The site considered here on the protein GrpE from Actinomycetota posed a problem of mixed chemistry. Its mostly helical surface set leucine, valine, methionine and isoleucine among polar and charged side chains, and a binder had to suit both kinds of neighbor. All structures and outcomes below were computed rather than measured, so every effect on binding is a prediction.

Target sequence: MSDESSEQPLESQDDSVLSTPSLDDVVPDDASELIEHDIHALLAERDQFKDIALRLQADFENYKKRVNTQLSDETNRATGRLVEAMLPVLDACEAAYTHGVEGVEPIWSALIATLEKQGLVALDLLDKPFDPANAEAVVHEEGDGGESVVVEVLRTGYEWKGRVLRAAMVKVKG

Starting minibinder, 69 residues: GKKLTKEVLEIAKEYAKAMKELKKIAKNSKVRKKLKKAFKKFLKAVEKAKFDDEDYDKILEILDDLAKN

The predicted pose of the binder on its target:
């Protein structure tokens, strides 16, 4: 008993043969053109569906990227508001340390280390050109006509996860 | 979500530890007053953040207990 099912030659494609006349009938030249146009139309339709599918996939990937960026930004802003509320304590610790209060440095260091691990960066602006993106000049000292330079940091500025959380307050010379 | 909650919990625990130790040092009423003000600002910021996580309530409880002590 042969397992080989008959293979249908291609043209109109399915074994239903679309209920068309058998191929044993003579096919005129204009009927051959109609079959060729049908195949061409099917190929064009396949290409149209392929293009649509590729476009939909690209749109979905762009959407996913946009959503992930928005979620990351919202997360960073939410934690940034929390960290911003902690800055007065950091300022108090820094002031107490400068005035020689015993016991502050280990506490301050532990808090800073934890915040730095999560994305806090204290701005290091002393002796650098003044930049209004990360500092506010609240005292000006007249210079020799050169560039404005930060000569004193009056209040430490901070970045949180790559964005300025609080501008420094500085004295500039220039 | 879960990464955000971990970060906030770690920050809140370290902040609570720091504030407890600073209270031991700051017997002066002026310094304690500044620390109380800073803590109240921090607690308000945590409440405003409205993290959508069951651990958020745990974070608030930790901070509220600190405010009492």
């Amino acid at each position: 008993m042969s397992d080989e099912s008959s293979e249908q030659p291609l043209e109109s494609q399915d074994d239903s043969v679309l209920s068309t006349p058998s191929l044993d009938d003579v096919v005129p030249d204009d009927a051959s053109e109609l079959i060729e146009h049908d195949i061409h139309a099917l190929l064009a339709e396949r290409d149209q569906f392929k293009d649509i599918a590729l476009r939909l996939q690209a749109d979905f990937e762009n959407y996913k990227k946009r959503v992930n960026t928005q979620l990351s930004d919202e997360t960073n802003r939410a934690t940034g508001r929390l960290v911003e509320a902690m800055l007065p304590v950091l300022d108090a610790c820094e002031a107490a340390y400068t005035h020689g209060v015993e016991g502050v440095e280990p506490i301050w260091s532990a808090l800073i280390a934890t915040l730095e691990k999560q994305g806090l960066v204290a701005l290091d602006l002393l002796d650098k050109p003044f930049d209004p993106a990360n500092a506010e000049a609240v005292v000006h000292e007249e210079g020799d006509g050169g560039e404005s330079v930060v000569v004193e940091v009056l209040r430490t500025g901070y970045e949180w996860k790559g964005r300025v959380l609080r501008a420094a307050m500085v004295k500039v010379k220039g | 979500g879960k990464k955000l909650t971990k970060e906030v919990l770690e920050i809140a625990k370290e902040y609570a530890k720091a504030m407890k130790e600073l209270k031991k040092i700051a017997k002066n009423s002026k310094v304690r007053k500044k620390l109380k003000k800073a803590f109240k600002k921090f607690l308000k910021a945590v409440e405003k953040a409205k993290f959508d996580d069951e651990d958020y309530d745990k974070i608030l409880e930790i901070l509220d207990d600190l405010a009492k002590n």

Each variant was made from, and compared with, the best design so far. All mutations were in the binder.

Ala49Ile, in a binder loop, ranked far higher than the start. The starting design had no reliable placement on GrpE, whereas the variant docked with Ile49 against target Leu82. The larger, branched side chain probably covered nonpolar surface that a methyl group could not reach. This mutation was carried forward.

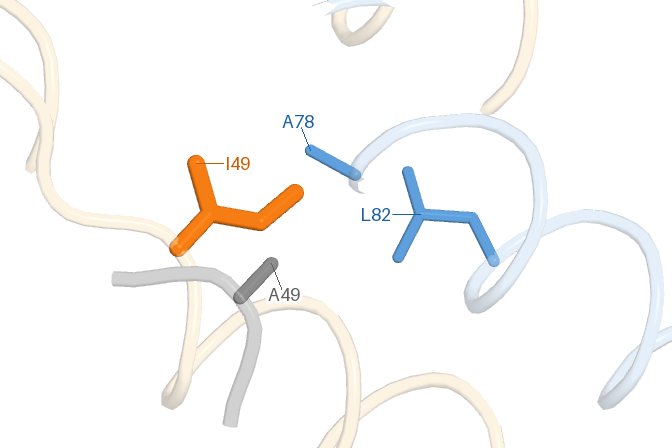
Ala49Ile is shown with the old side chain in gray, the new one in orange, and target Ala78 and Leu82 in blue. Here and below, any dashes link polar atoms that lie close in one sampled model; only those that persist from model to model count as bonds in the text.

Glu21Met in helix 1, together with Leu35Ser in helix 2, gave a much poorer predicted binder and was discarded. Glu21 had rested on target Ile107, and Leu35 had grazed target Val89; afterward the binding mode was uncertain. Serine may have weakened the binder's own nonpolar packing, but the effects of the two mutations could not be separated.

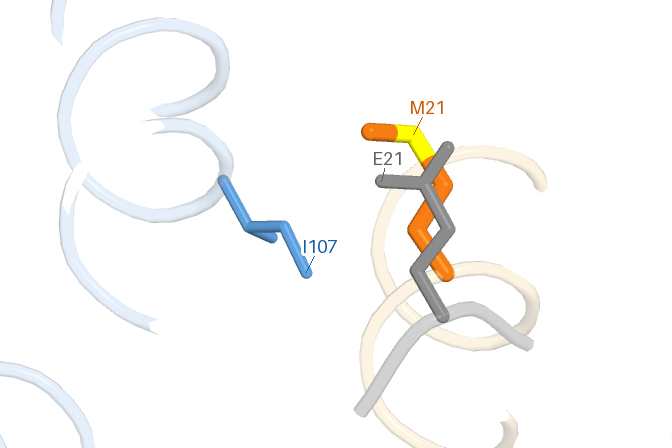
Glu21Met is shown beside target Ile107.

Glu10Ala in helix 1 with Ala45Gly in helix 2 ranked far lower and was dropped. Glu10 had lain against target Thr114, with a salt bridge to target Lys117 and a hydrogen bond to target Gln118, while Ala45 had touched target Leu82. No dependable complex remained. Alanine cannot make those polar bonds, and glycine both removes a methyl group and loosens helices, so either mutation could have contributed.

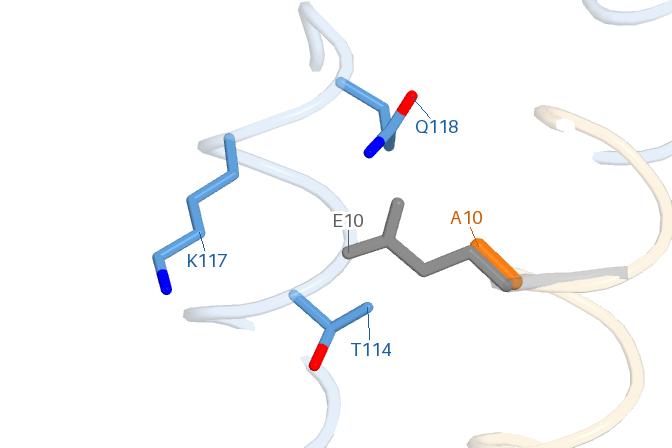
Glu10Ala is shown with target Thr114, Lys117 and Gln118.

Leu35Ile alone was predicted to be very harmful, and leucine stayed. Leu35 had only brushed target Val89, and isoleucine made no consistent contact with the target. So small a loss did not explain the result. Branching nearer the backbone might have disturbed the packing of binder helix 2.

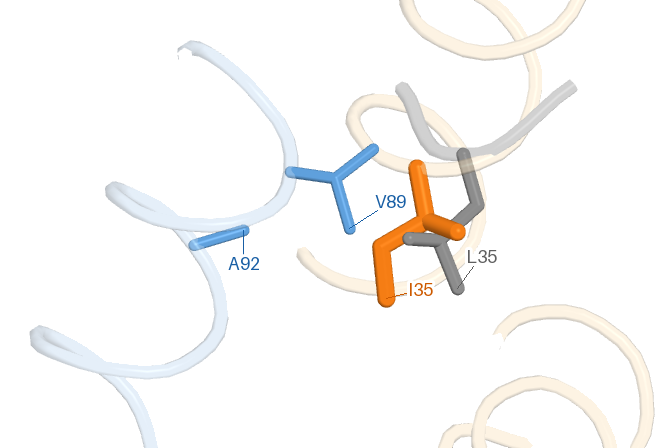
Leu35Ile appears near target Val89 and Ala92.

Phe42Trp, in helix 2, ranked lower and was not kept. Phenylalanine had sat against target Leu82 and Met86. Tryptophan retained both, reached target Ala85 and formed a hydrogen bond to the backbone of target Leu82. These additions did not account for the decline, though the larger ring may have fitted the surface less comfortably.

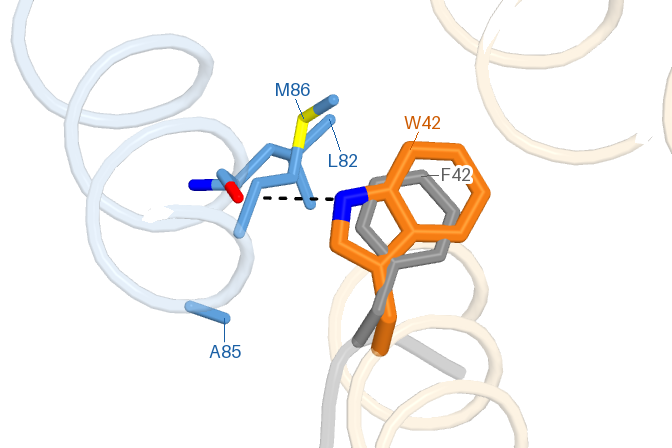
Phe42Trp is drawn with target Leu82, Ala85 and Met86.

Leu22Asn in helix 1, paired with Lys41Leu in helix 2, was predicted to destabilize the complex greatly and was set aside. Leu22 had covered target Cys93 and Ile107, whereas Lys41 had scarcely reached target Ala85. The variant could not be placed reliably. Burying an amide on nonpolar surface costs it hydrogen bonds to water, which made Asn22 a plausible but unproven cause.

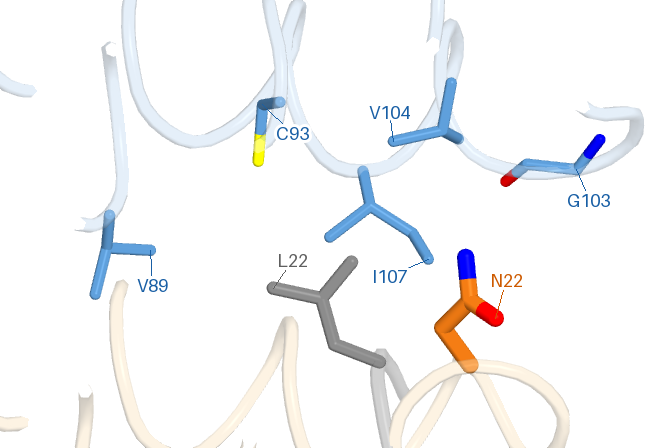
Leu22Asn, overlaid on the earlier design's pose, is shown with target Val89, Cys93, Gly103, Val104 and Ile107.

The helix 1 pair Glu10Lys and Glu14Tyr ranked far lower, so both glutamates remained. Glu10 had paired with target Lys117, and Glu14 had lain along target Ala110, Leu111 and Thr114. The variant had no well-defined docking position. Repulsion between the lysines and crowding by the tyrosine ring were both possible reasons.

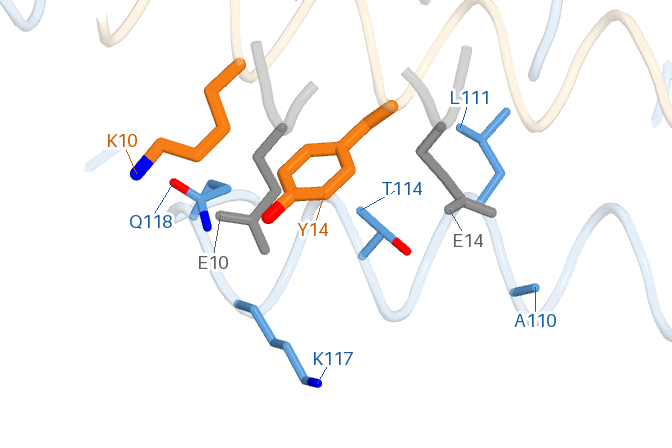
Glu14Tyr and Glu10Lys are shown with target Ala110, Leu111, Thr114, Lys117 and Gln118.

Leu4Asn, near the beginning of helix 1, ranked about the same and was not adopted. Leucine had leaned on target Thr75, while asparagine only skimmed target Thr75 and Thr79. This contact apparently contributed little, and an amide was a reasonable neighbor for threonine hydroxyls.

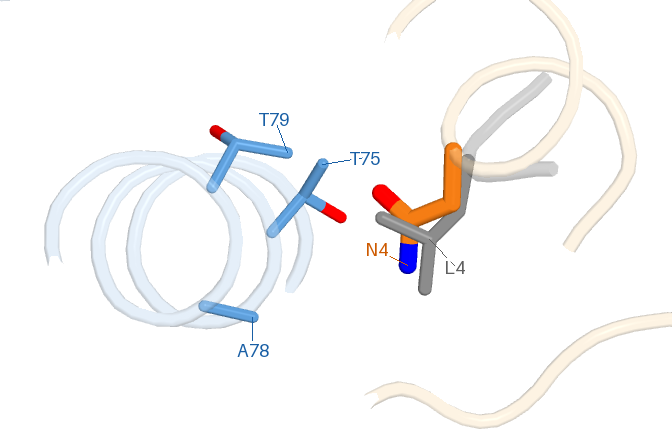
Leu4Asn appears beside target Thr75, Ala78 and Thr79.

Phe42Arg made a far poorer predicted binder and was rejected. With the ring that had met target Leu82 and Met86 gone, no convincing complex emerged. Arginine was long enough, but its charged tip was probably costly to bury against leucine and methionine.

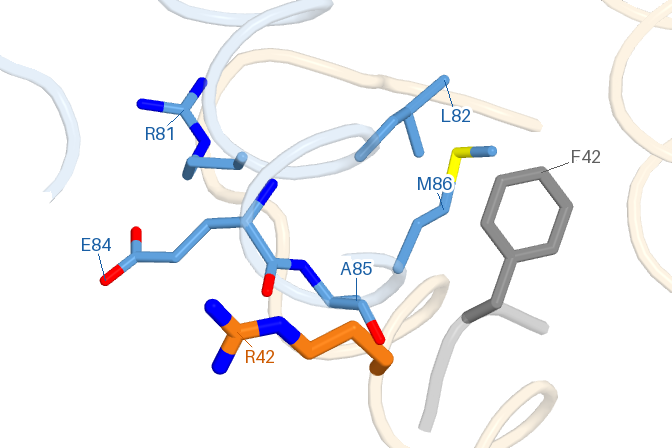
Phe42Arg, overlaid on the earlier design's pose, is shown with target Arg81, Leu82, Glu84, Ala85 and Met86.

Ala18Val, in helix 1, was predicted to be harmless but no better, and alanine stayed. Valine turned light contacts with target Ile107 and Leu111 into firm packing, while binder Glu14 lost its contact with target Ala110. The gain and loss may have offset each other.

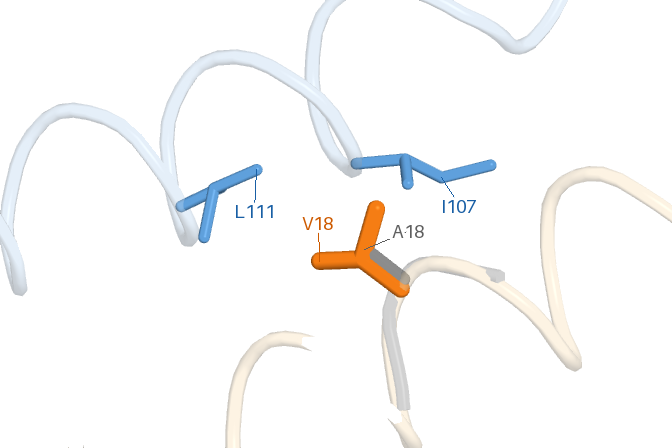
Ala18Val is drawn with target Ile107 and Leu111.

With Tyr15Ala, also in helix 1, the design ranked far lower, so tyrosine was retained. Its ring had spanned target Met86, Val89 and Leu111, and without it the binder had no settled position. A methyl group presumably left too much of this nonpolar patch uncovered.

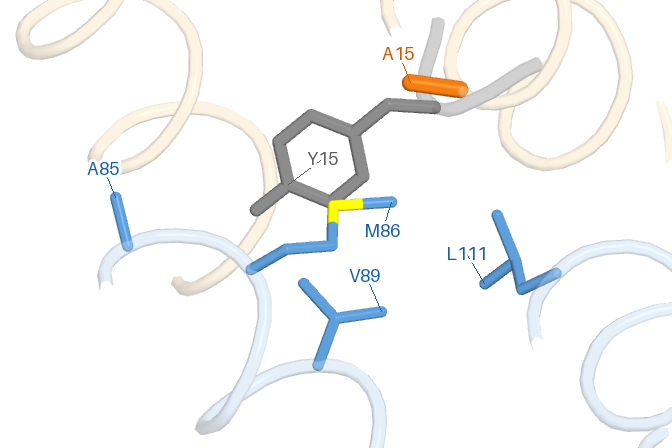
Tyr15Ala is shown with target Ala85, Met86, Val89 and Leu111.

Ile49Trp was predicted to destabilize the complex severely and was dropped. Isoleucine had held the binder loop against target Leu82; tryptophan, like the original alanine, gave no trustworthy docking. All three side chains are largely nonpolar, so size and shape seemed to matter: alanine was probably too short and tryptophan too bulky.

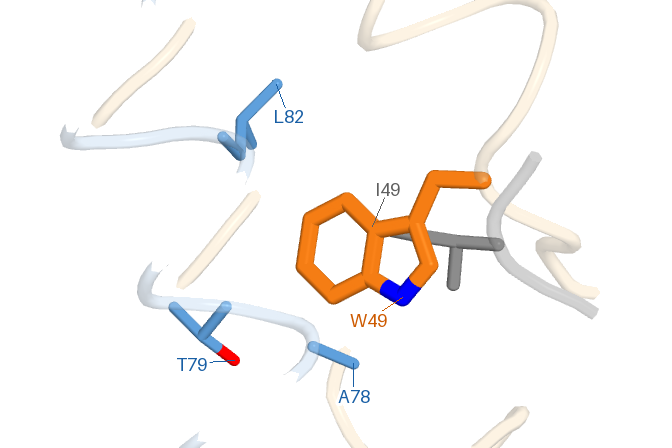
Ile49Trp appears with target Ala78, Thr79 and Leu82.

Glu14Phe ranked far lower and was likewise discarded. Glutamate had fitted alongside target Ala110, Leu111 and Thr114, but the variant's placement was unresolved. This single mutation supported the idea, raised by the earlier tyrosine, that a rigid ring fitted poorly here despite the nonpolar neighbors.

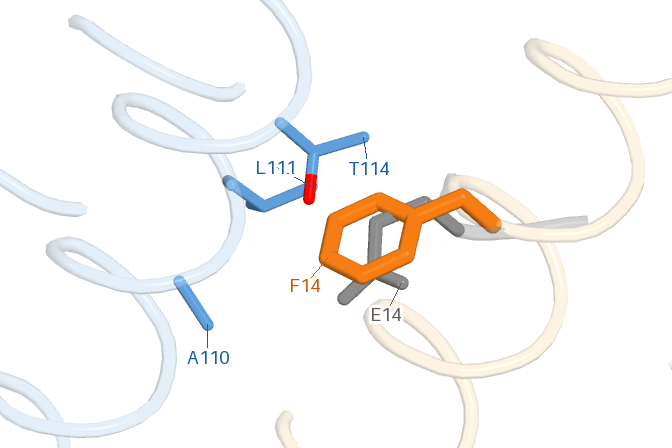
Glu14Phe is shown beside target Ala110, Leu111 and Thr114.

Ala18Tyr was predicted to be strongly harmful and was not kept. Where alanine had just reached target Ile107 and Leu111, tyrosine pressed against both and against target Ala110, and formed a hydrogen bond to target Thr114. Elsewhere, binder Leu4 gained target Ala78, binder Ile11 exchanged target Leu115 for Thr79 and Leu82, and binder Glu10 lost its bonds to target Lys117 and Gln118. Such scattered changes suggested that the ring displaced helix 1 at a position with room for only alanine or valine among the residues tried.

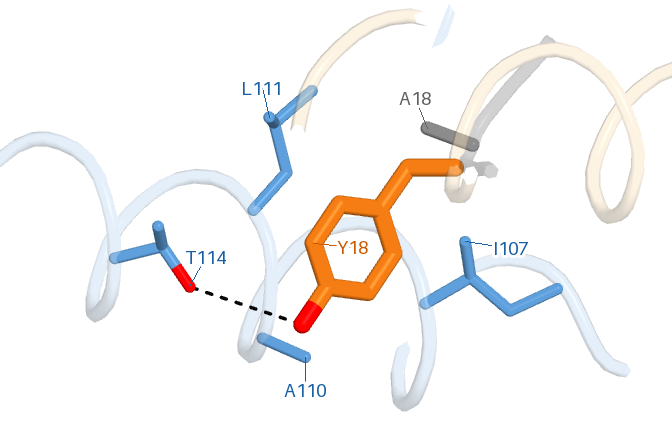
Ala18Tyr is drawn with target Ile107, Ala110, Leu111 and Thr114.

Ile11Leu with Glu14Asn, both in helix 1, ranked higher and became the best design so far. Ile11 had contacted target Met86 and Leu115; leucine kept Met86, left Leu115, and reached target Thr79, Leu82, Val83 and Gln118. The shorter Asn14 retained target Thr114 but gave up Ala110 and Leu111. Binder Ala18 and Ile25 settled against target Leu111 and Ile107, respectively, while binder Tyr15 lost target Leu111. Binder Glu10 now rested on target Gln118 without its former hydrogen bond or salt bridge, so those bonds appeared dispensable in this setting. Broader packing may have explained the gain, but neither mutation was tested alone. Both were carried forward.

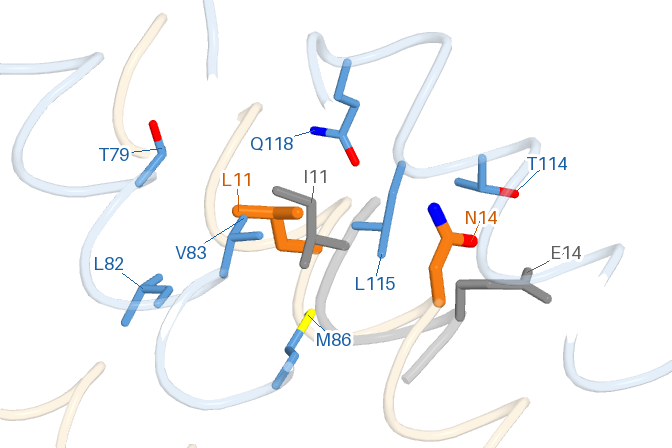
Ile11Leu and Glu14Asn are shown with target Thr79, Leu82, Val83, Met86, Thr114, Leu115 and Gln118.

Val8Met in helix 1 with Phe42Leu in helix 2 gave a much poorer predicted binder and was discarded. Both original residues had met target Leu82, and Phe42 had also covered target Met86. The variant lacked a credible binding mode. Although both replacements were nonpolar, lengthening one side chain and shrinking the other may have spoiled the fit around target Leu82; their separate effects were unknown.

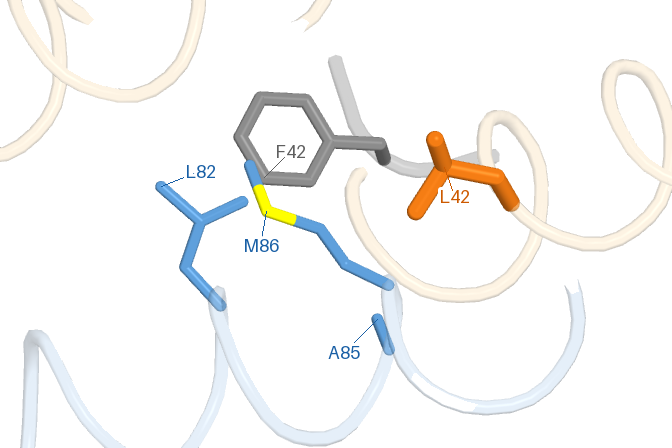
Phe42Leu appears with target Leu82, Ala85 and Met86.

The best design overall carried Ile11Leu, Glu14Asn and Ala49Ile. It ranked far higher than the start, and its interface was predicted with confidence.

Final sequence: GKKLTKEVLELAKNYAKAMKELKKIAKNSKVRKKLKKAFKKFLKAVEKIKFDDEDYDKILEILDDLAKN

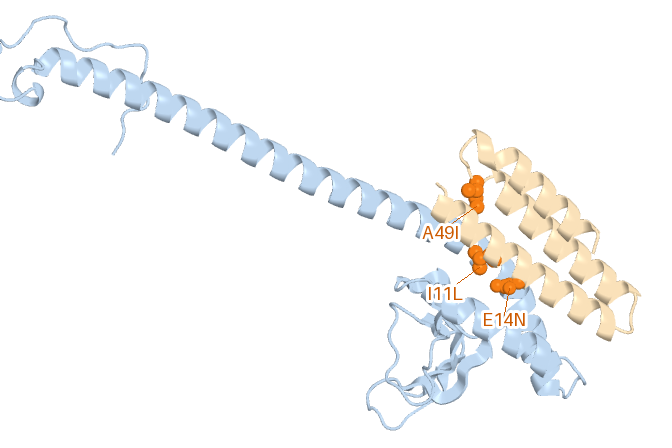
The whole final complex is shown with the target in pale blue, the binder in pale orange, and side chains that differ from the start as orange spheres.

Taken together, the predictions favored closely fitted nonpolar side chains around target Leu82 and Met86, supplied by binder Val8, Leu11, Phe42, Val46 and Ile49. Binder Tyr15, Met19, Glu21, Leu22 and Ile25 extended the interface across target Val89, Cys93 and Ile107. Single mutations gave the clearest preferences in the binder: a medium, branched side chain at 49, phenylalanine at 42, the tyrosine ring at 15, a small residue at 18, and leucine at 35 despite its slight contact. Leu11 and Asn14 were favored as a pair, and position 4 tolerated a polar residue. The predictions argued against large rings at binder positions 14, 18 and 49, against arginine or extra bulk at 42, and against assuming that an added contact or hydrogen bond meant a better fit.